# Designing a nanobody against an Imm33 domain protein

The target is a bacterial immunity protein Imm33 domain-containing protein: MINNSDFGGFIVSNNILEGKPIRYTFRDQSSIPQLNGWNLLSIEDDEEYLSDAANFKILGADSIYEIAPVMLEIFEAPYGTDLCWLYEEGVHVGFYDLIEERETTIEEILSSAK

The starting binder is a nanobody, numbered sequentially rather than by an antibody scheme: EVQLVESGGGLVQPGGSLRLSCAASGFTFGFYFMSWVRQAPGKGLEWVAVISSSGSTIDYVDSVKGRFTISRDNAKKSLYLQMNSLRAEDTAVYYCARARFKLEALLVEGLAVRGQGTLVTVSS

The predicted pose of the binder on its target:
């Protein structure tokens, strides 16, 4: 889990760990070798929540697989990727690309031609 | 394209004041936390200040508390840093940066979106 250096660490909102929906997933370039650049935020993360670093955890790929396995499918997406999660009846059905402002697919997310 | 453009730097004597500005374009400014980071000559990046999306939450590195004031104008898509009582150790290139949450802003080396910077030199 924490020793899986091939993936590094994801920053994840505690609200997500407590079962609240993921809304935003985005990848920042990081010079910190333990971090892979991926961030996962919940729809429940209001401004006050976002202002407190204690509300976030660093998770490895094994933990991410249990809560958001699609993150491993898109793991190689380029830095700067910025996505909103789309749901139908509480089930994740796709992504909206916040940069291109359109619905997107995993294949398009992984493309370097975005 | 996402762009952040800093301005307002220059040469100032110790004890003096400067006001930095950052003009943002290419994204919905009011959805993001904004921060100022700086890089002194030969040193790494240092987080200076962060302000939440609405401006309701503000924090500073201890060395500038009481001297610097971060502010934003969401209608003008602009971020500001009022710097008073400047000291020689404040000499640096100052960057504005975008973040989705406070922890991201504090991880200064991980900020993907920042401008090219504006130089502040505090010297007698």

All structures and binding outcomes here are computed predictions, not laboratory observations.

1. Q: What do G55I and G110S do to the interaction with the target? A: They are predicted to loosen it greatly, so the starting design remains the baseline. Binder Gly55 in CDR2 only grazes target Glu47, and Gly110 in CDR3 skims the target loop from Asp28 to Ser31. The variant has no reliable placement, perhaps because one of these sites needs glycine's small size or flexibility.

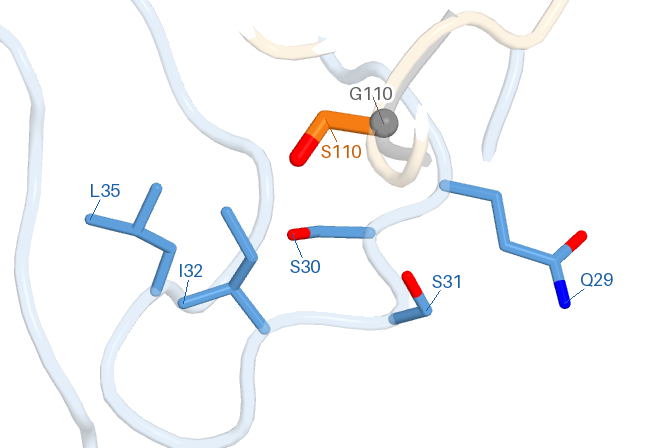
G110S overlaid on the baseline pose, with the old residue gray, the new one orange, and target Gln29, Ser30 and Ser31 blue. Each close-up shows one of several predicted models, with close polar atoms joined by dashes; a bond that most other predictions lack is treated as absent in the text.

2. Q: With S52R, is binding tightened or loosened? A: Much loosened, by the prediction, and the change is dropped. Binder Ser52 in CDR2 nestles against target Glu47 and hydrogen-bonds to it. Arginine could pair with that acid in principle, but no convincing complex emerges, suggesting that fit matters more here than opposite charge.

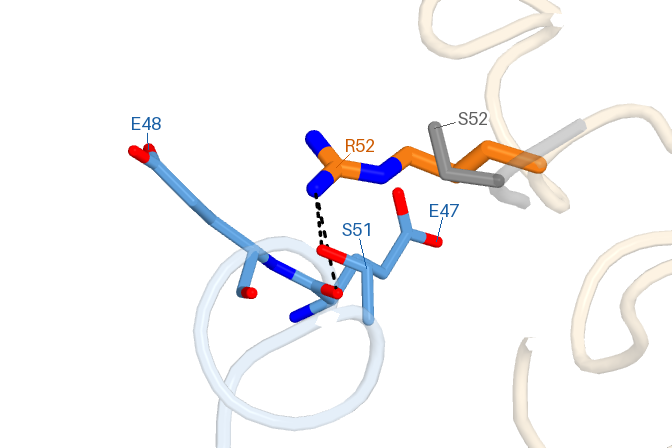
S52R beside target Glu47, Glu48 and Ser51.

3. Q: Should I expect S53G and R100Q to leave binding intact, or change it? A: Expect a large change for the worse, so the baseline stands. Binder Ser53 bonds to target Glu47 through its backbone, which glycine could still do. Binder Arg100 lies against target Phe26 and Leu41 and forms a salt bridge with Asp82. Losing that charge is a plausible cause, though the changes are not separated.

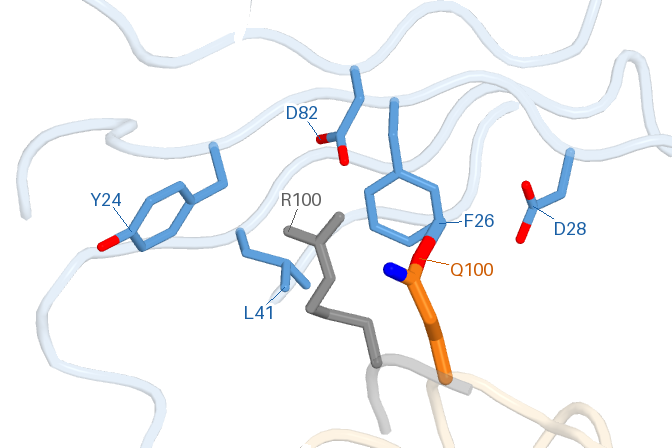
R100Q near target Phe26, Leu41 and Asp82.

4. Q: What do K102N and A112Y do to the interaction? A: They sharply weaken predicted binding, and neither is kept. Binder Lys102 makes a backbone-to-backbone hydrogen bond with target Leu50 and rests on Ser51, while binder Ala112 hardly reaches target Asp28. Asparagine might reshape CDR3, or tyrosine might crowd it, but there is no dependable pose to inspect.

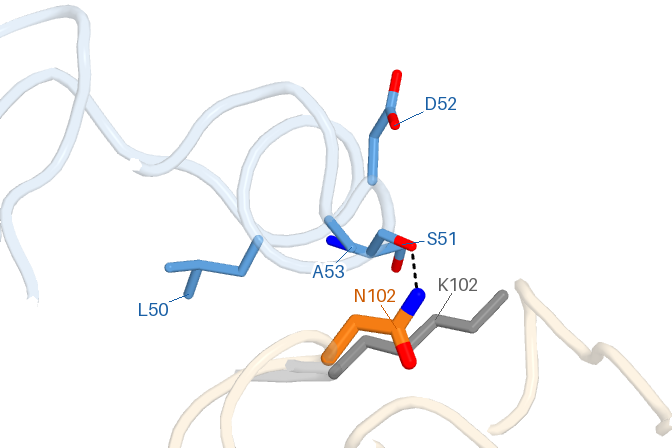
K102N alongside target Leu50 and Ser51.

5. Q: With K102W and L103F, is binding tightened or loosened? A: Greatly loosened in the model, leaving the baseline as it is. In CDR3, Lys102 lies along target Leu50 and Ser51, and binder Leu103 meets target Ile11 and Ala53. The variant cannot be placed with confidence. Adjacent aromatic rings may be too bulky to preserve the backbone bond at binder position 102.

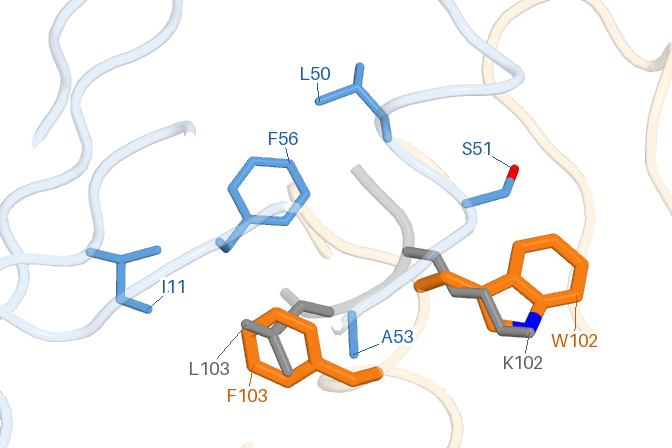
K102W and L103F with target Ile11, Leu50, Ser51 and Ala53.

6. Q: Should I expect F101W and K102N to leave binding intact? A: No, expect it to be far weaker, and both are discarded. Binder Phe101 sits in a mostly hydrophobic pocket formed by target Ile11, Phe26, Asn39, Leu41, Leu50 and Phe56. Tryptophan may overfill it, but the new pose is uncertain, and K102N also features in the loss in trial 4.

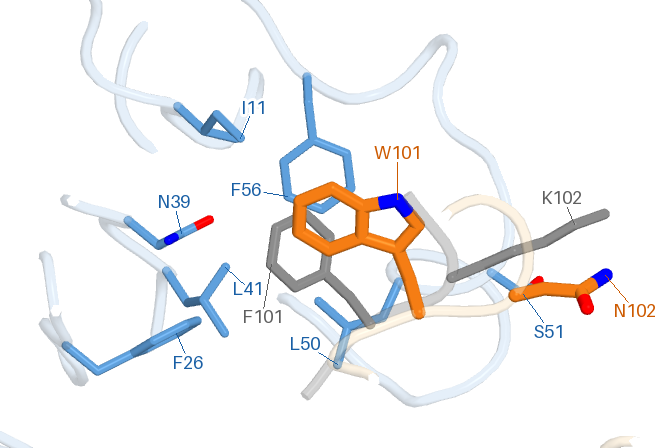
F101W and K102N among target Ile11, Phe26, Leu50 and Phe56.

7. Q: What do S54R, F101Y and L103Y do to the interaction? A: They loosen the modelled interaction severely, so the baseline holds. Binder Ser54 hydrogen-bonds to target Glu47 through both backbone and side chain, and arginine removes its hydroxyl. The tyrosines bring hydroxyls toward the greasy surface around target Ile11, where burying them could be costly. No trustworthy pose distinguishes these explanations.

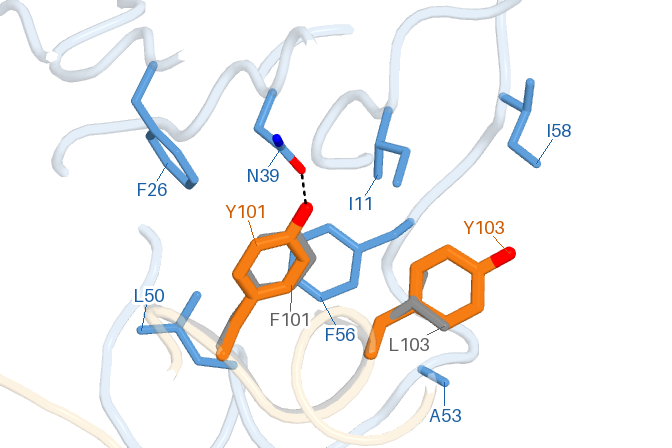
F101Y and L103Y near target Ile11, Phe26, Ala53 and Phe56.

8. Q: With F101V and E109T, is binding tightened or loosened? A: Loosened a great deal, as computed, and neither carries forward. Valine is hydrophobic but probably too short to fill the pocket that binder Phe101 occupies. Threonine may also miss the hydrogen bond from binder Glu109 to target Ser31. Both ideas are inferences, since the variant finds no clear binding position.

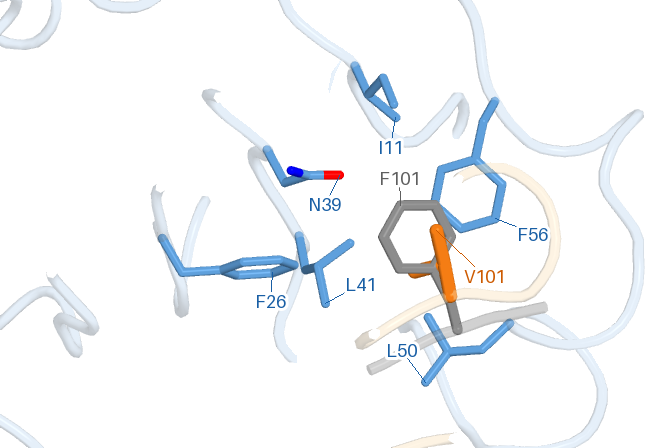
F101V amid target Ile11, Phe26, Leu41, Leu50 and Phe56.

9. Q: Should I expect S52R and L107E to leave binding intact, or change it? A: Expect a steep decline, with no credible pose and no new baseline. Binder Leu107 makes a hydrophobic contact with target Ile32, a poor partner for glutamate. Yet S52R, beside target Glu47, is damaging enough alone, so this says little about position 107.

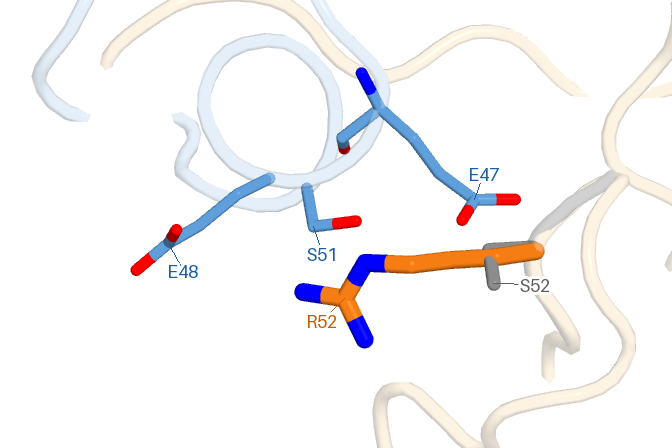
S52R overlaid on the baseline pose, near target Glu47, Glu48 and Ser51.

10. Q: What do S56R, R100L and E104R do to the interaction? A: They are predicted to weaken it drastically, and all are set aside. Replacing binder Glu104 could relieve repulsion from target Asp28. However, the other changes remove the Ser56 hydroxyl that bonds to target Glu47 and the Arg100 charge that pairs with target Asp82. Those losses may dominate, though the new arrangement is unresolved.

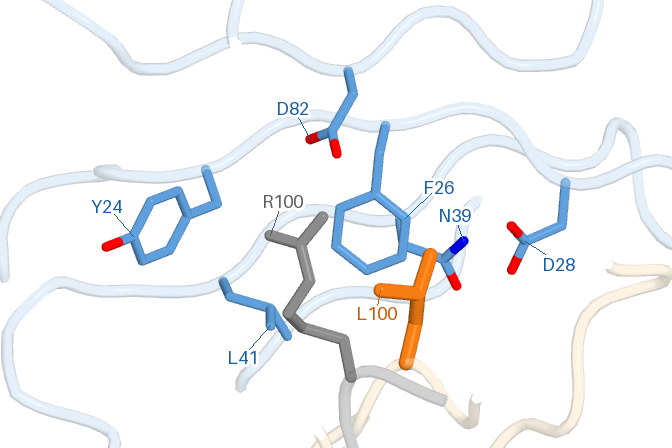
R100L overlaid on the baseline pose, near target Phe26, Leu41 and Asp82.

11. Q: With S53W, is binding tightened or loosened? A: Greatly tightened, by the prediction, and this becomes the baseline. Binder Trp53 keeps serine's backbone bond to target Glu47 and adds packing against Glu47 and Leu50. Elsewhere, binder Thr57 gains a hydrogen bond to target Ser51, while binder Phe33 loses contact with target Glu47. The broad ring probably helps by covering surface that serine cannot reach.

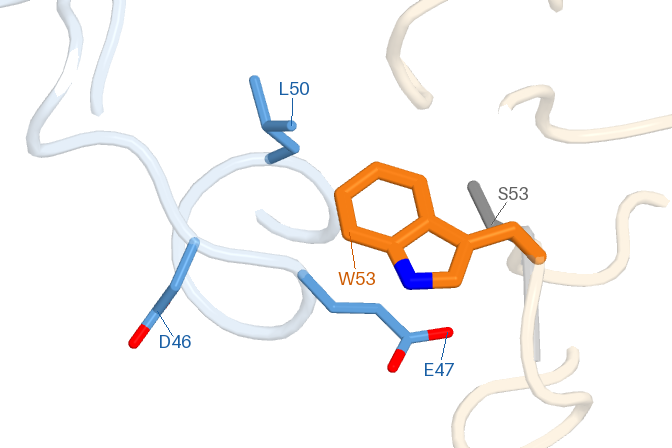
S53W beside target Asp46, Glu47 and Leu50.

12. Q: Should I expect T57N and E109D to leave binding intact, or change it? A: Expect a change for the better, and both join the baseline. Binder Asn57 still rests on target Ser51 but lacks threonine's hydrogen bond. Binder Glu109, which by now only leans on target Ser31, gives way to an aspartate that also hydrogen-bonds to it. The shorter acid may suit this loop, though either change could supply the gain.

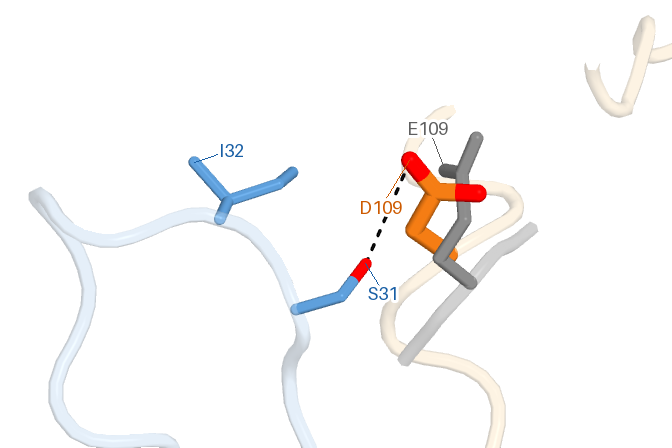
E109D next to target Ser31 and Ile32.

13. Q: What do A99S and A105V do to the interaction? A: They loosen it in the model and are not kept. Neither CDR3 position holds a lasting contact with the target, before or after, so the contacts do not explain the result.

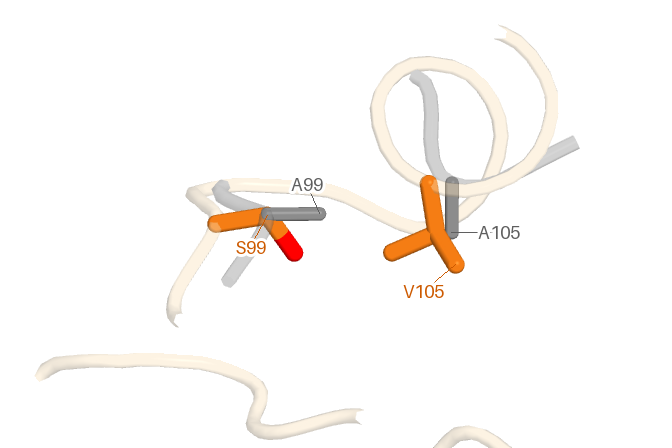
A99S and A105V, with no target residue close enough to draw.

14. Q: With Y32E, L103A and L111I, is binding tightened or loosened? A: Predicted binding is far looser, so the baseline stays. Binder Tyr32 has no persistent target contact, and binder Leu111 merely brushes target Gln29. Alanine at 103 removes most of the side chain that touches target Ile11 and Ala53. That is the most direct suspect, but the pose is unreliable and the others could alter loop shape.

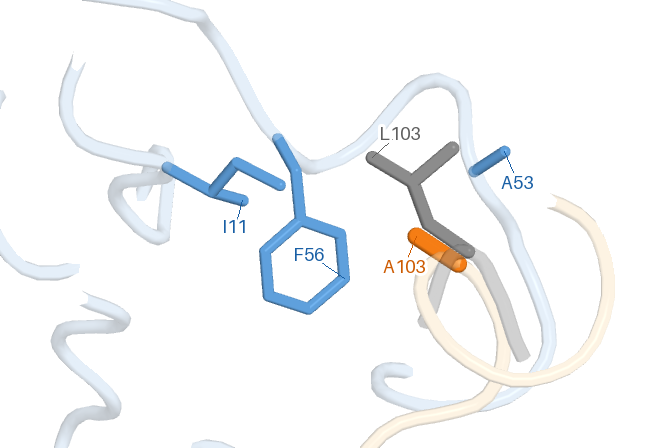
L103A overlaid on the baseline pose, near target Ile11, Ala53 and Phe56.

15. Q: Should I expect F33S, W53Y and F101L to leave binding intact? A: No, expect a large loss, and none is retained. Phe33 in CDR1 covers target Leu50 and Ser51, binder Trp53 covers target Glu47 and Leu50, and binder Phe101 fills the pocket. Shrinking them together probably strips packing from around target Leu50, and no well-defined complex results.

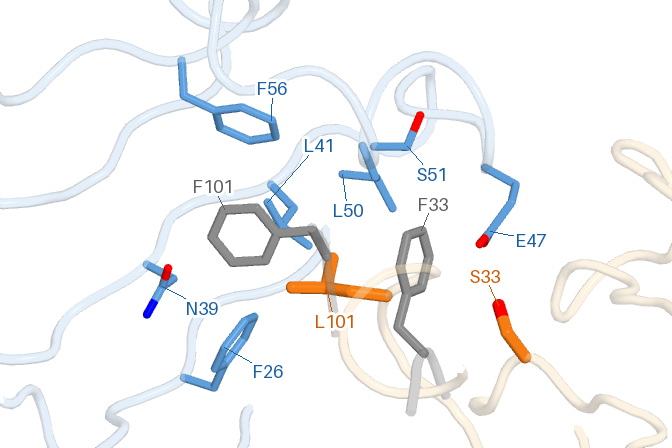
F101L and F33S with target Phe26, Leu41, Leu50 and Ser51.

16. Q: What do F31N, E104Q and A112G do to the interaction? A: They tighten the predicted interaction, and all enter the baseline. Binder Glu104 presses against target Asp28, acid against acid, whereas neutral Gln104 hydrogen-bonds to it. Binder position 31 has no stable contact either way, and Gly112 gains a faint touch on target Gln29. Relief of repulsion is the likeliest explanation, although E104Q is not tested alone.

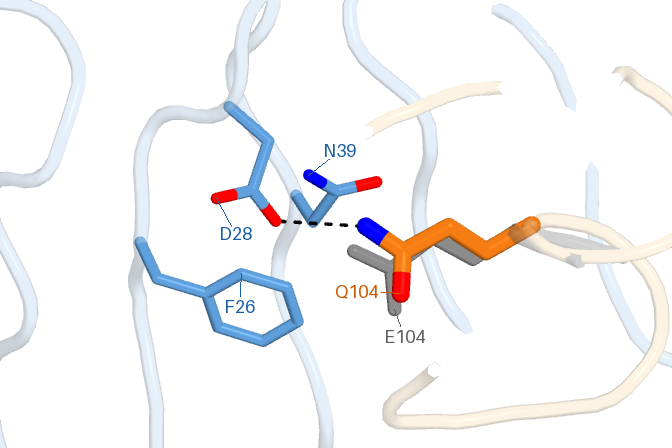
E104Q near target Phe26, Asp28 and Asn39.

17. Q: With L103F and L107F, is binding tightened or loosened? A: Loosened, as modelled, so both leucines stay. Binder Leu103 now touches target Ala53 and Phe56, and phenylalanine extends that reach to Ile11 and Ile58. Binder position 107 meets target Ile32 either way. The added contacts do not account for the decline, though the rigid rings may strain the loop.

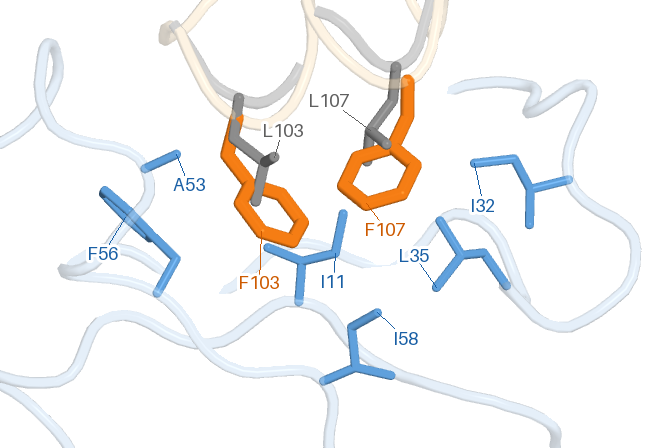
L103F and L107F among target Ile11, Ile32, Ala53, Phe56 and Ile58.

18. Q: Should I expect S52H, W53H and F101Y to leave binding intact, or change it? A: Expect it to be much worse, leaving the baseline unchanged. The histidines replace the Ser52 hydroxyl that bonds to target Glu47 and the large Trp53 ring over target Glu47 and Leu50. Tyrosine again brings a polar group to the pocket. Any of these could hurt, and the variant's placement is too uncertain to say which.

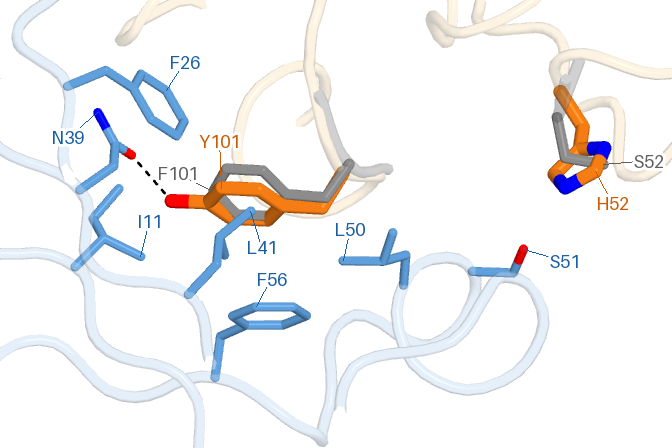
F101Y and S52H with target Ile11, Phe26, Leu50, Ser51 and Phe56.

The best design overall comes from trial 16 and is predicted to bind far better than the start. It carries F31N, S53W, T57N, E104Q, E109D and A112G: EVQLVESGGGLVQPGGSLRLSCAASGFTFGNYFMSWVRQAPGKGLEWVAVISWSGSNIDYVDSVKGRFTISRDNAKKSLYLQMNSLRAEDTAVYYCARARFKLQALLVDGLGVRGQGTLVTVSS

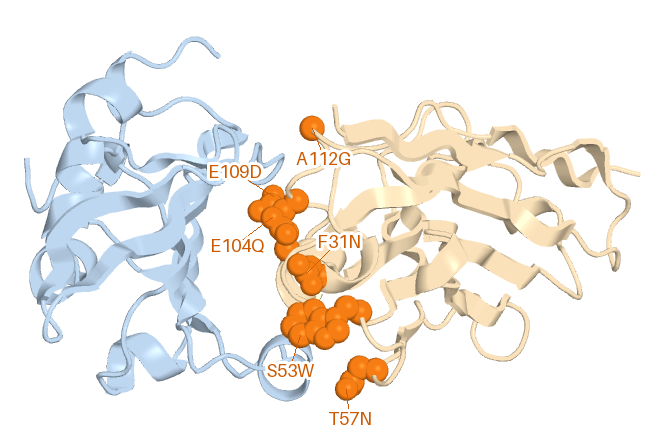
The final complex, with the target pale blue, the binder pale orange and the side chains that differ from the start as orange spheres.

So what does this target want? Around target Glu47, the predictions favor small hydrogen-bond donors at binder positions 52, 54 and 56, with tryptophan at 53, the only change to improve predicted binding on its own. Binder Trp53, Phe33 and Phe101 gather around target Leu50, whose backbone pairs with that of binder Lys102.

In CDR3, the predictions favor phenylalanine at 101 for the hydrophobic pocket, arginine at 100 for target Asp82, and leucines at 103 and 107. They also lean toward a neutral amide at 104 facing target Asp28, and a short acid at 109. In the final model, binder Asp109 bonds to target Ser30, and binder Gly110 pairs backbones with target Gln29. These preferences come from combined changes, so each is less certain.

The predictions argue against arginine at 52 and, more tentatively, against replacing Phe101, removing the Arg100 charge, placing an acid beside target Asp28, or enlarging the leucines simply to touch more of the target.